# Exploring a nanobody against an ArsR family regulator

The starting design is a 123-residue nanobody (VHH) aimed at an ArsR family transcriptional regulator from an unclassified Aquabacterium.

Target sequence: MNVSASVAKIVGVLSCYLRQNPLASDTLVGIAQWWLKSDEVSLVDLAHALKQMEQAGVIEASNAADGQVRYRRTGLNAKVDEALDRFIADS

Starting design: QVQLQESGGGLVQAGGSLRLSCAASGRTSLINLVGWFRQAPGKEREFVTAINVVDLATNYADSVKGRFTISRDNAKNTAYLQMNSLKPEDTAVYYCAGTARYIARRVEEYKYWGQGTQVTVSS

Predicted structure:
Amino acid sequence: MNVSASVAKIVGVLSCYLRQNPLASDTLVGIAQWWLKSDEVSLVDLAHALKQMEQAGVIEASNAADGQVRYRRTGLNAKVDEALDRFIADS
Amino acid sequence: QVQLQESGGGLVQAGGSLRLSCAASGRTSLINLVGWFRQAPGKEREFVTAINVVDLATNYADSVKGRFTISRDNAKNTAYLQMNSLKPEDTAVYYCAGTARYIARRVEEYKYWGQGTQVTVSS
């Protein structure tokens, strides 16, 4: 399996999670543990997946009050829903 | 699958400084944390510090806080251990280690190990 195939699978799982949990927000490690339910997923590959989704305008990063970076979907509208559904179909 | 190679060990006087390097090669995506452990003569291998390879979060043993700094050059897949204000009790073989865990301080949590580099601090 090549790196692109692994990143595409992660993008699909994250997109499915955000469709089912539209208010979810967490750190990189929190996403690995709670959204992907994994103790050992590659954080490098997860970071690539998050960057791809940021570039597509469906995920945004922000600095929380505790100084940690957290990720959430950019909006609760049909446009973001359709983009997430496209990632799921393409994964 | 992953190879870790330490360098930078040697002899230094108390109060001195030394920088260790750990170069990772092979399938480095298998590593989420890079750590340093040390083993003094007659003692068990103990945790010194670790760094997350993506968010660069660090963790230090109490005995080295304020004196040691771990850092990482992601382009080179290399972690560095800057050791300042060295004491004779810092004398040990220093090991670089890697794990897929996100937080780990115990020896048994690390899967990949370097061969070790000797650090000797004379009084």

Residues are numbered sequentially along each chain, not by an antibody scheme. Every structure here, and every verdict on whether binding rises, falls or holds, is computed rather than measured.

The nanobody sits across two target helices and the loop between them. In CDR1, Ser29 makes a backbone hydrogen bond with target Ser42, while Asn32 hydrogen-bonds to the backbone of target Val41 and Leu43. Val54 in CDR2 rests against target Leu28, Leu43 and Val44. In CDR3, Ala100 meets target Glu40, and Tyr102 lies between helix and loop, hydrogen-bonding to the backbone of target Glu40 and Val41.

## 1. Good or bad for binding: Ile103Arg?

Neither, by prediction. This CDR3 position makes no lasting contact with the target as isoleucine or arginine, so the new charge apparently has no partner. The starting design stays.

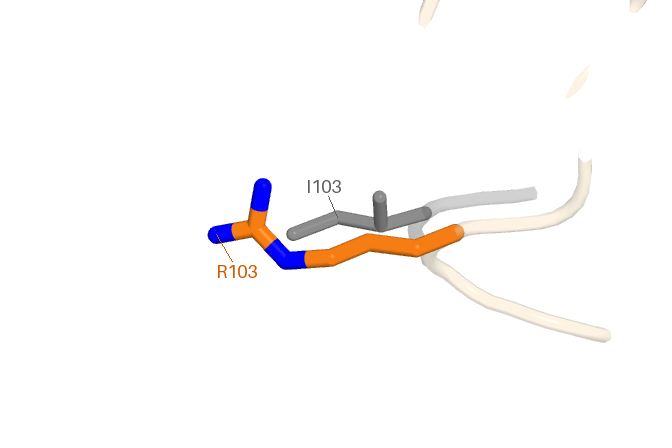
Ile103Arg has no target residue close enough to draw; close-ups show old side chains in gray, new ones in orange and target residues in blue. Dashes in these pictures mark polar contacts in a single prediction; a bond that most other predictions lack is treated as absent in the text.

## 2. Would you expect Ser29Asn to destabilise the complex?

No, the complex is predicted to be stabilised. Asparagine keeps the backbone hydrogen bond to target Ser42, and its longer side chain reaches target Val44 and hydrogen-bonds to Asp45. An amide is a natural partner for that carboxylate. The substitution is carried forward.

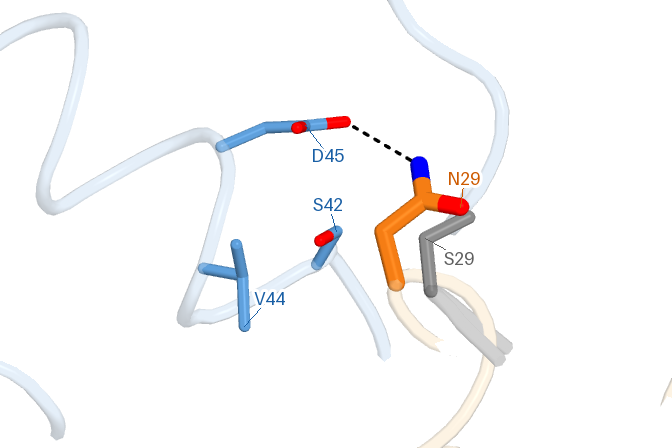
Ser29Asn with target Ser42, Val44 and Asp45.

## 3. Would Asp55Leu + Ala57Ser bind better or worse than the best design so far?

Better, the prediction says. In CDR2, Asp55 only grazes target Val29, whereas leucine settles against target Leu28, a sensible hydrophobic pairing. Position 57 has no stable contact either way, and binder Tyr102 gains a hydrogen bond to the backbone of target Ser38. The substitutions share the credit, and both are kept.

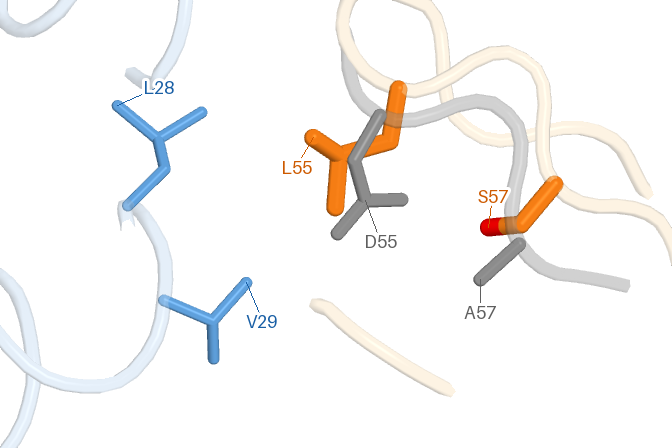
Asp55Leu + Ala57Ser with target Leu28 and Val29.

## 4. How would Asn32Gln change the interaction with the target?

It is predicted to weaken it. Glutamine loses asparagine's hydrogen bonds to the backbone of target Val41 and Leu43, merely brushing Leu28, Val29 and Leu43, and the nanobody adopts a different pose. One extra methylene probably puts the amide out of register. Asn32 stays.

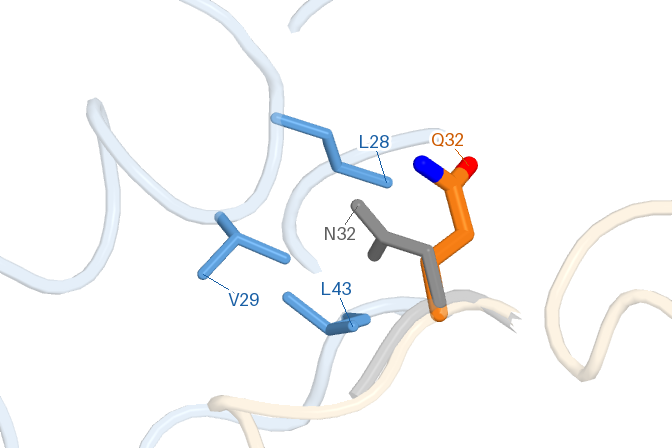
Asn32Gln with target Leu28, Val29 and Leu43, the old binder laid onto the new pose.

## 5. After Leu55Tyr + Tyr102Phe, does the binder bind more or less avidly?

Much less avidly, the modelling suggests. Tyr55 adds hydrogen bonds to target Thr27 and the Leu28 backbone and contacts Leu28 and Val29, but binder Val54 loses Leu28. Phe102, lacking a hydroxyl, gives up the hydrogen bonds to the backbone of target Ser38, Glu40 and Val41. This variant alone cannot apportion the loss, and neither substitution is kept.

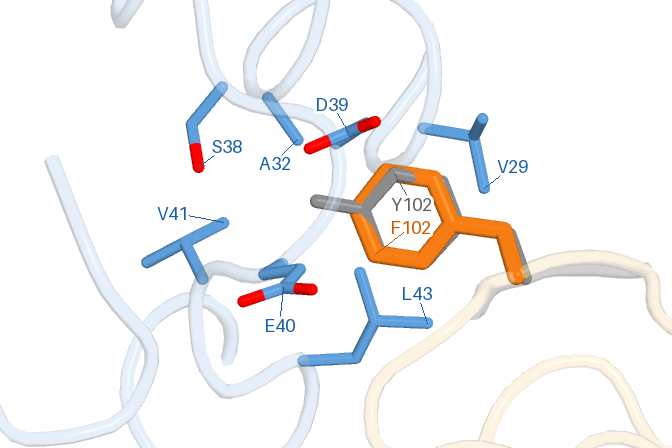
Tyr102Phe with target Val29, Ala32, Ser38, Asp39, Glu40, Val41 and Leu43.

## 6. Good or bad for binding: Ala100Leu?

Good, by prediction. Leucine keeps alanine's contacts with target Val3 and Glu40 and extends to Ser42. Binder Arg101 now leans on target Glu40 and Tyr102 on Val41, although binder Leu30 loses target Val3. The larger side chain seems to fill spare room beside the target loop, and it is carried forward.

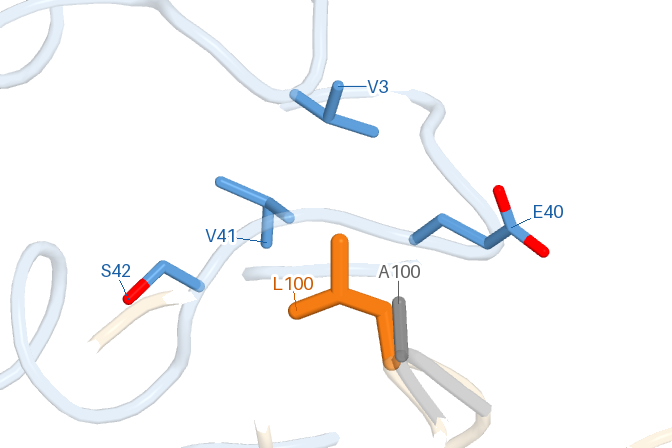
Ala100Leu with target Val3, Glu40, Val41 and Ser42.

## 7. Would you expect Val54Ile + Leu100Asn to destabilise the complex?

Yes, the predicted destabilisation is large. Ile54 meets the same target residues as valine. Asn100 hydrogen-bonds to target Glu40 but lets go of Val3 and Ser42. Binder Arg101 loses Glu40, and Tyr102 loses Gln33 and its bond to Ser38. The contacts point toward position 100, though neither substitution is tested alone. Both are dropped.

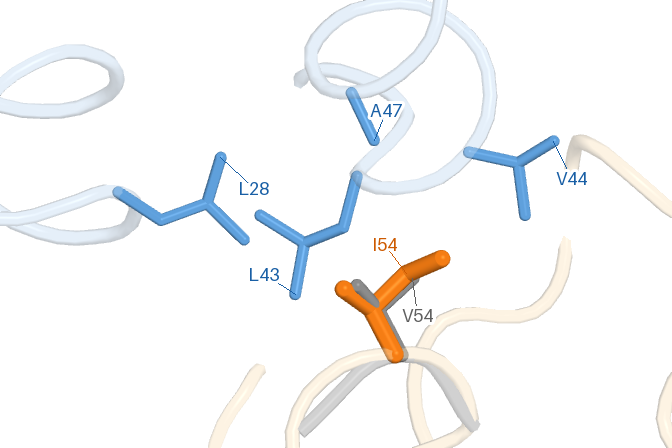
Val54Ile with target Leu28, Leu43, Val44 and Ala47.

## 8. Would Tyr102Phe bind better or worse than the best design so far?

Worse, as modelled. The ring still lies against target Val29, Ala32, Gln33, Asp39 and Leu43, but the hydrogen bonds to the backbone of Ser38, Glu40 and Val41 disappear. A new salt bridge from binder Arg101 to target Glu40 does not make up the difference. The hydroxyl appears to matter in itself, so tyrosine stays.

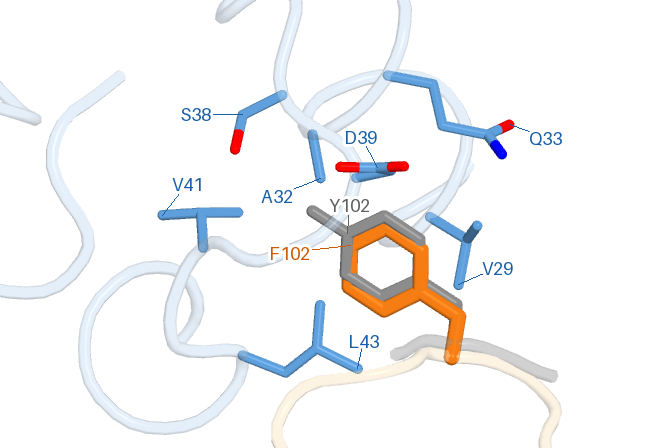
Tyr102Phe with target Val29, Ala32, Gln33, Ser38, Asp39, Val41 and Leu43.

## 9. How would Leu55Arg change the interaction with the target?

It is predicted to weaken it greatly. Arginine trades leucine's packing against target Leu28 for glancing contacts with Leu28, Val29 and Gln68, and binder residues 100 to 102 each lose a contact with the target loop. A flexible, charged side chain probably suits this hydrophobic spot poorly. Leu55 is retained.

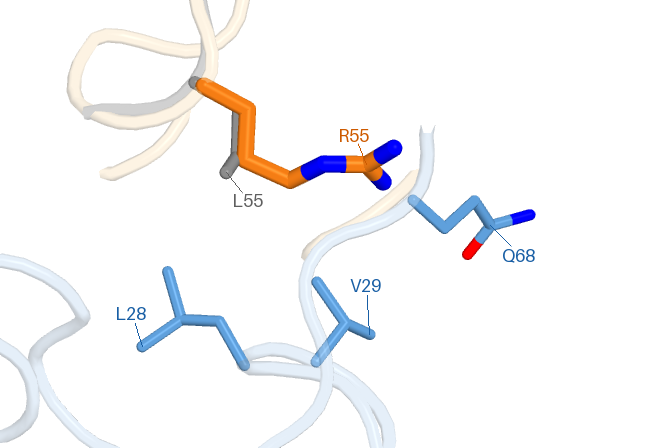
Leu55Arg with target Leu28, Val29 and Gln68.

## 10. After Leu100Trp, does the binder bind more or less avidly?

Far less avidly, by prediction. Tryptophan keeps target Val3 and Glu40 but loses Ser42. Binder Leu30 regains Val3, while Arg101 loses Glu40 and Tyr102 loses Val29 and Gln33. The bulky ring may be nudging CDR3 out of place, and the variant is set aside.

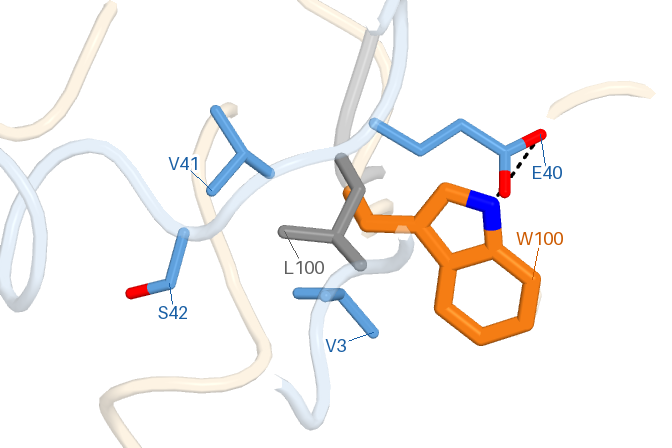
Leu100Trp with target Val3, Glu40, Val41 and Ser42.

## 11. Good or bad for binding: Leu100Ala + Tyr102Gln?

Very bad, as computed. Alanine gives up target Ser42, undoing an earlier gain. Gln102 keeps only target Leu43 and none of tyrosine's hydrogen bonds. Binder Leu55 also loses Leu28, and Arg101 loses Glu40. Both substitutions probably contribute, and neither is kept.

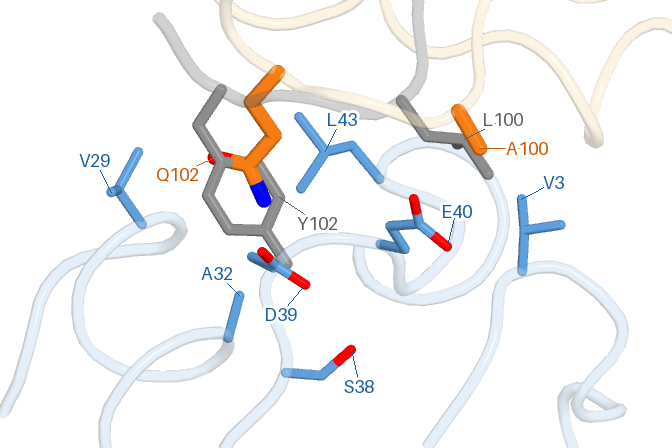
Leu100Ala + Tyr102Gln with target Val3, Val29, Ala32, Ser38, Asp39, Glu40 and Leu43.

## 12. Would you expect Asn52Asp to destabilise the complex?

Yes, it is predicted to. Either residue at this CDR2 position only skims target Leu43, and binder Arg101 loses its contact with target Glu40. The contacts explain little, although extra negative charge may be unwelcome at an acidic site. Asn52 stays.

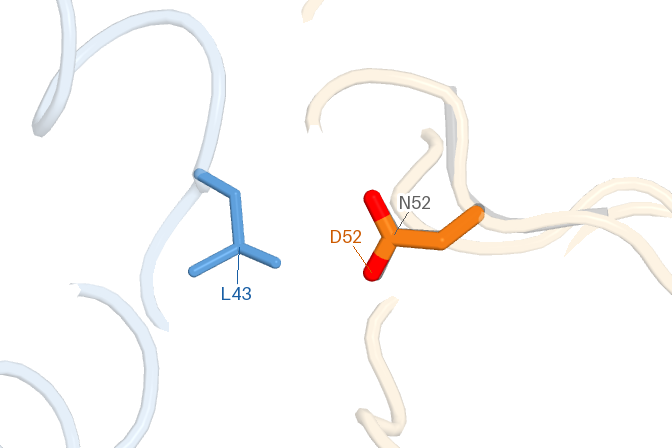
Asn52Asp with target Leu43.

## 13. Would Leu100Asp bind better or worse than the best design so far?

Far worse, by prediction. The variant cannot be placed reliably on the target, so its contacts are unknown. Aspartate would put a negative charge where leucine lies against target Val3, Glu40 and Ser42, and repulsion from Glu40 is a plausible cause. Leucine stays.

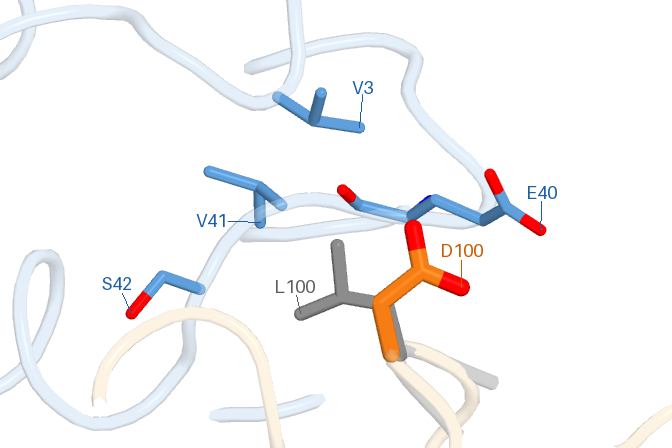
Leu100Asp laid onto the earlier design's pose, with target Val3, Glu40, Val41 and Ser42.

## 14. How would Val54Ile + Tyr102Met change the interaction with the target?

It is predicted to weaken it sharply. Ile54 keeps target Leu43 and Val44 but loses Leu28. Met102 retains only Leu43, having neither tyrosine's flat ring nor its hydroxyl, and binder Arg101 loses target Glu40. The larger disruption is at position 102, but the effects cannot be separated. Both substitutions are dropped.

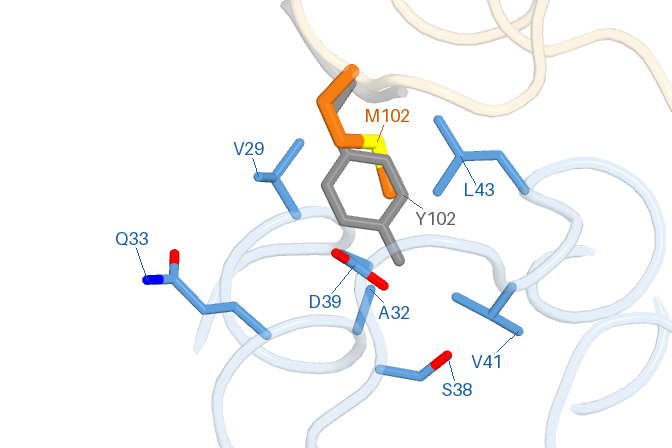
Tyr102Met with target Val29, Ala32, Gln33, Ser38, Asp39, Val41 and Leu43.

## 15. After Leu100Phe, does the binder bind more or less avidly?

Much less avidly, as modelled. Like tryptophan, phenylalanine keeps target Val3 and Glu40 but loses Ser42, while binder Tyr102 slips from Val29 and Gln33 and Arg101 from Glu40. Hydrophobicity alone seems insufficient here, with size and shape also counting. Leu100 remains.

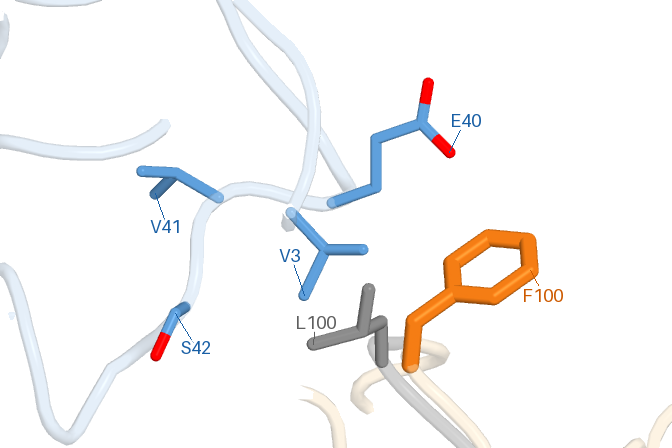
Leu100Phe with target Val3, Glu40, Val41 and Ser42.

## 16. Good or bad for binding: Tyr102Asn?

Very bad, the prediction says. Asparagine makes only faint contact with target Val29 and Leu43, and tyrosine's hydrogen bonds vanish. Binder Asn32 picks up target Ser42, but Arg101 loses Glu40. A short amide apparently cannot span helix and loop, so Tyr102 is retained.

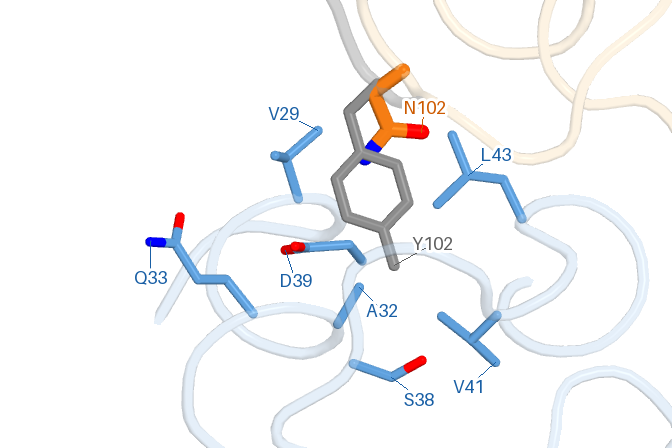
Tyr102Asn with target Val29, Ala32, Gln33, Ser38, Asp39, Val41 and Leu43.

## 17. Would you expect Leu55Ala to destabilise the complex?

Yes, severely, by prediction. Alanine hardly reaches target Leu28. Binder Leu30 regains target Val3, but Asn29, Leu100 and Arg101 lose packing against Asp45, Ser42 and Glu40 respectively. Leucine's bulk seems to help seat the whole nanobody, and it stays.

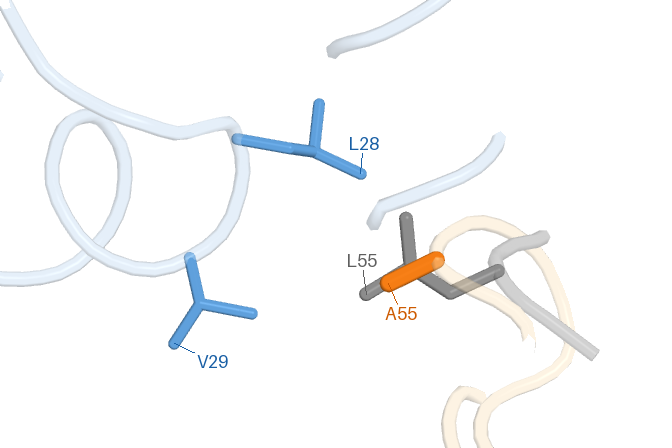
Leu55Ala with target Leu28 and Val29.

## What does this target want from a binder?

The best design overall is variant 6, carrying Ser29Asn + Asp55Leu + Ala57Ser + Ala100Leu. It is predicted to bind far better than the starting design, with a confidently modelled interface.

Final design: QVQLQESGGGLVQAGGSLRLSCAASGRTNLINLVGWFRQAPGKEREFVTAINVVLLSTNYADSVKGRFTISRDNAKNTAYLQMNSLKPEDTAVYYCAGTLRYIARRVEEYKYWGQGTQVTVSS

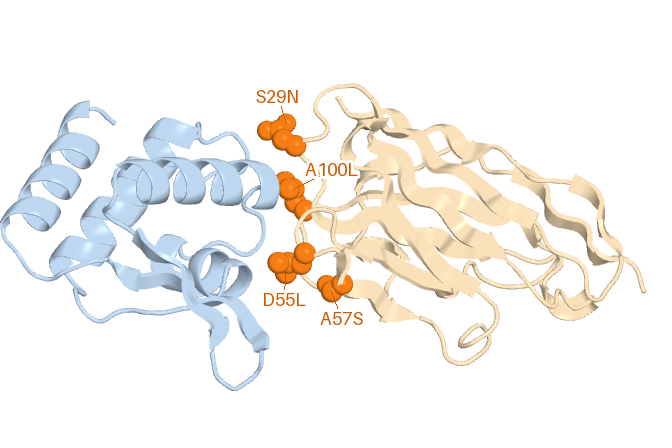
The whole final complex, with the target in pale blue, the binder in pale orange and side chains that differ from the start as orange spheres.

The predictions favor tyrosine at binder position 102, with its ring against the target helix and its hydroxyl apparently bonding to the loop backbone. They favor asparagine at 29, reaching target Asp45, and at 32, matching the backbone of target Val41 and Leu43. Binder Val54 and Leu55 suit the hydrophobic patch around target Leu28, and Leu100 fits beside target Val3, Glu40 and Ser42, with binder Arg101 resting on Glu40. Position 103 tolerates arginine, while the separate effects of Ser57 and Ile54 remain unknown.

The predictions disfavor replacing Tyr102, lengthening Asn32, putting alanine or arginine at 55, and putting aspartate at 52 or 100. At position 100 they prefer a medium-sized aliphatic side chain to either alanine or an aromatic ring.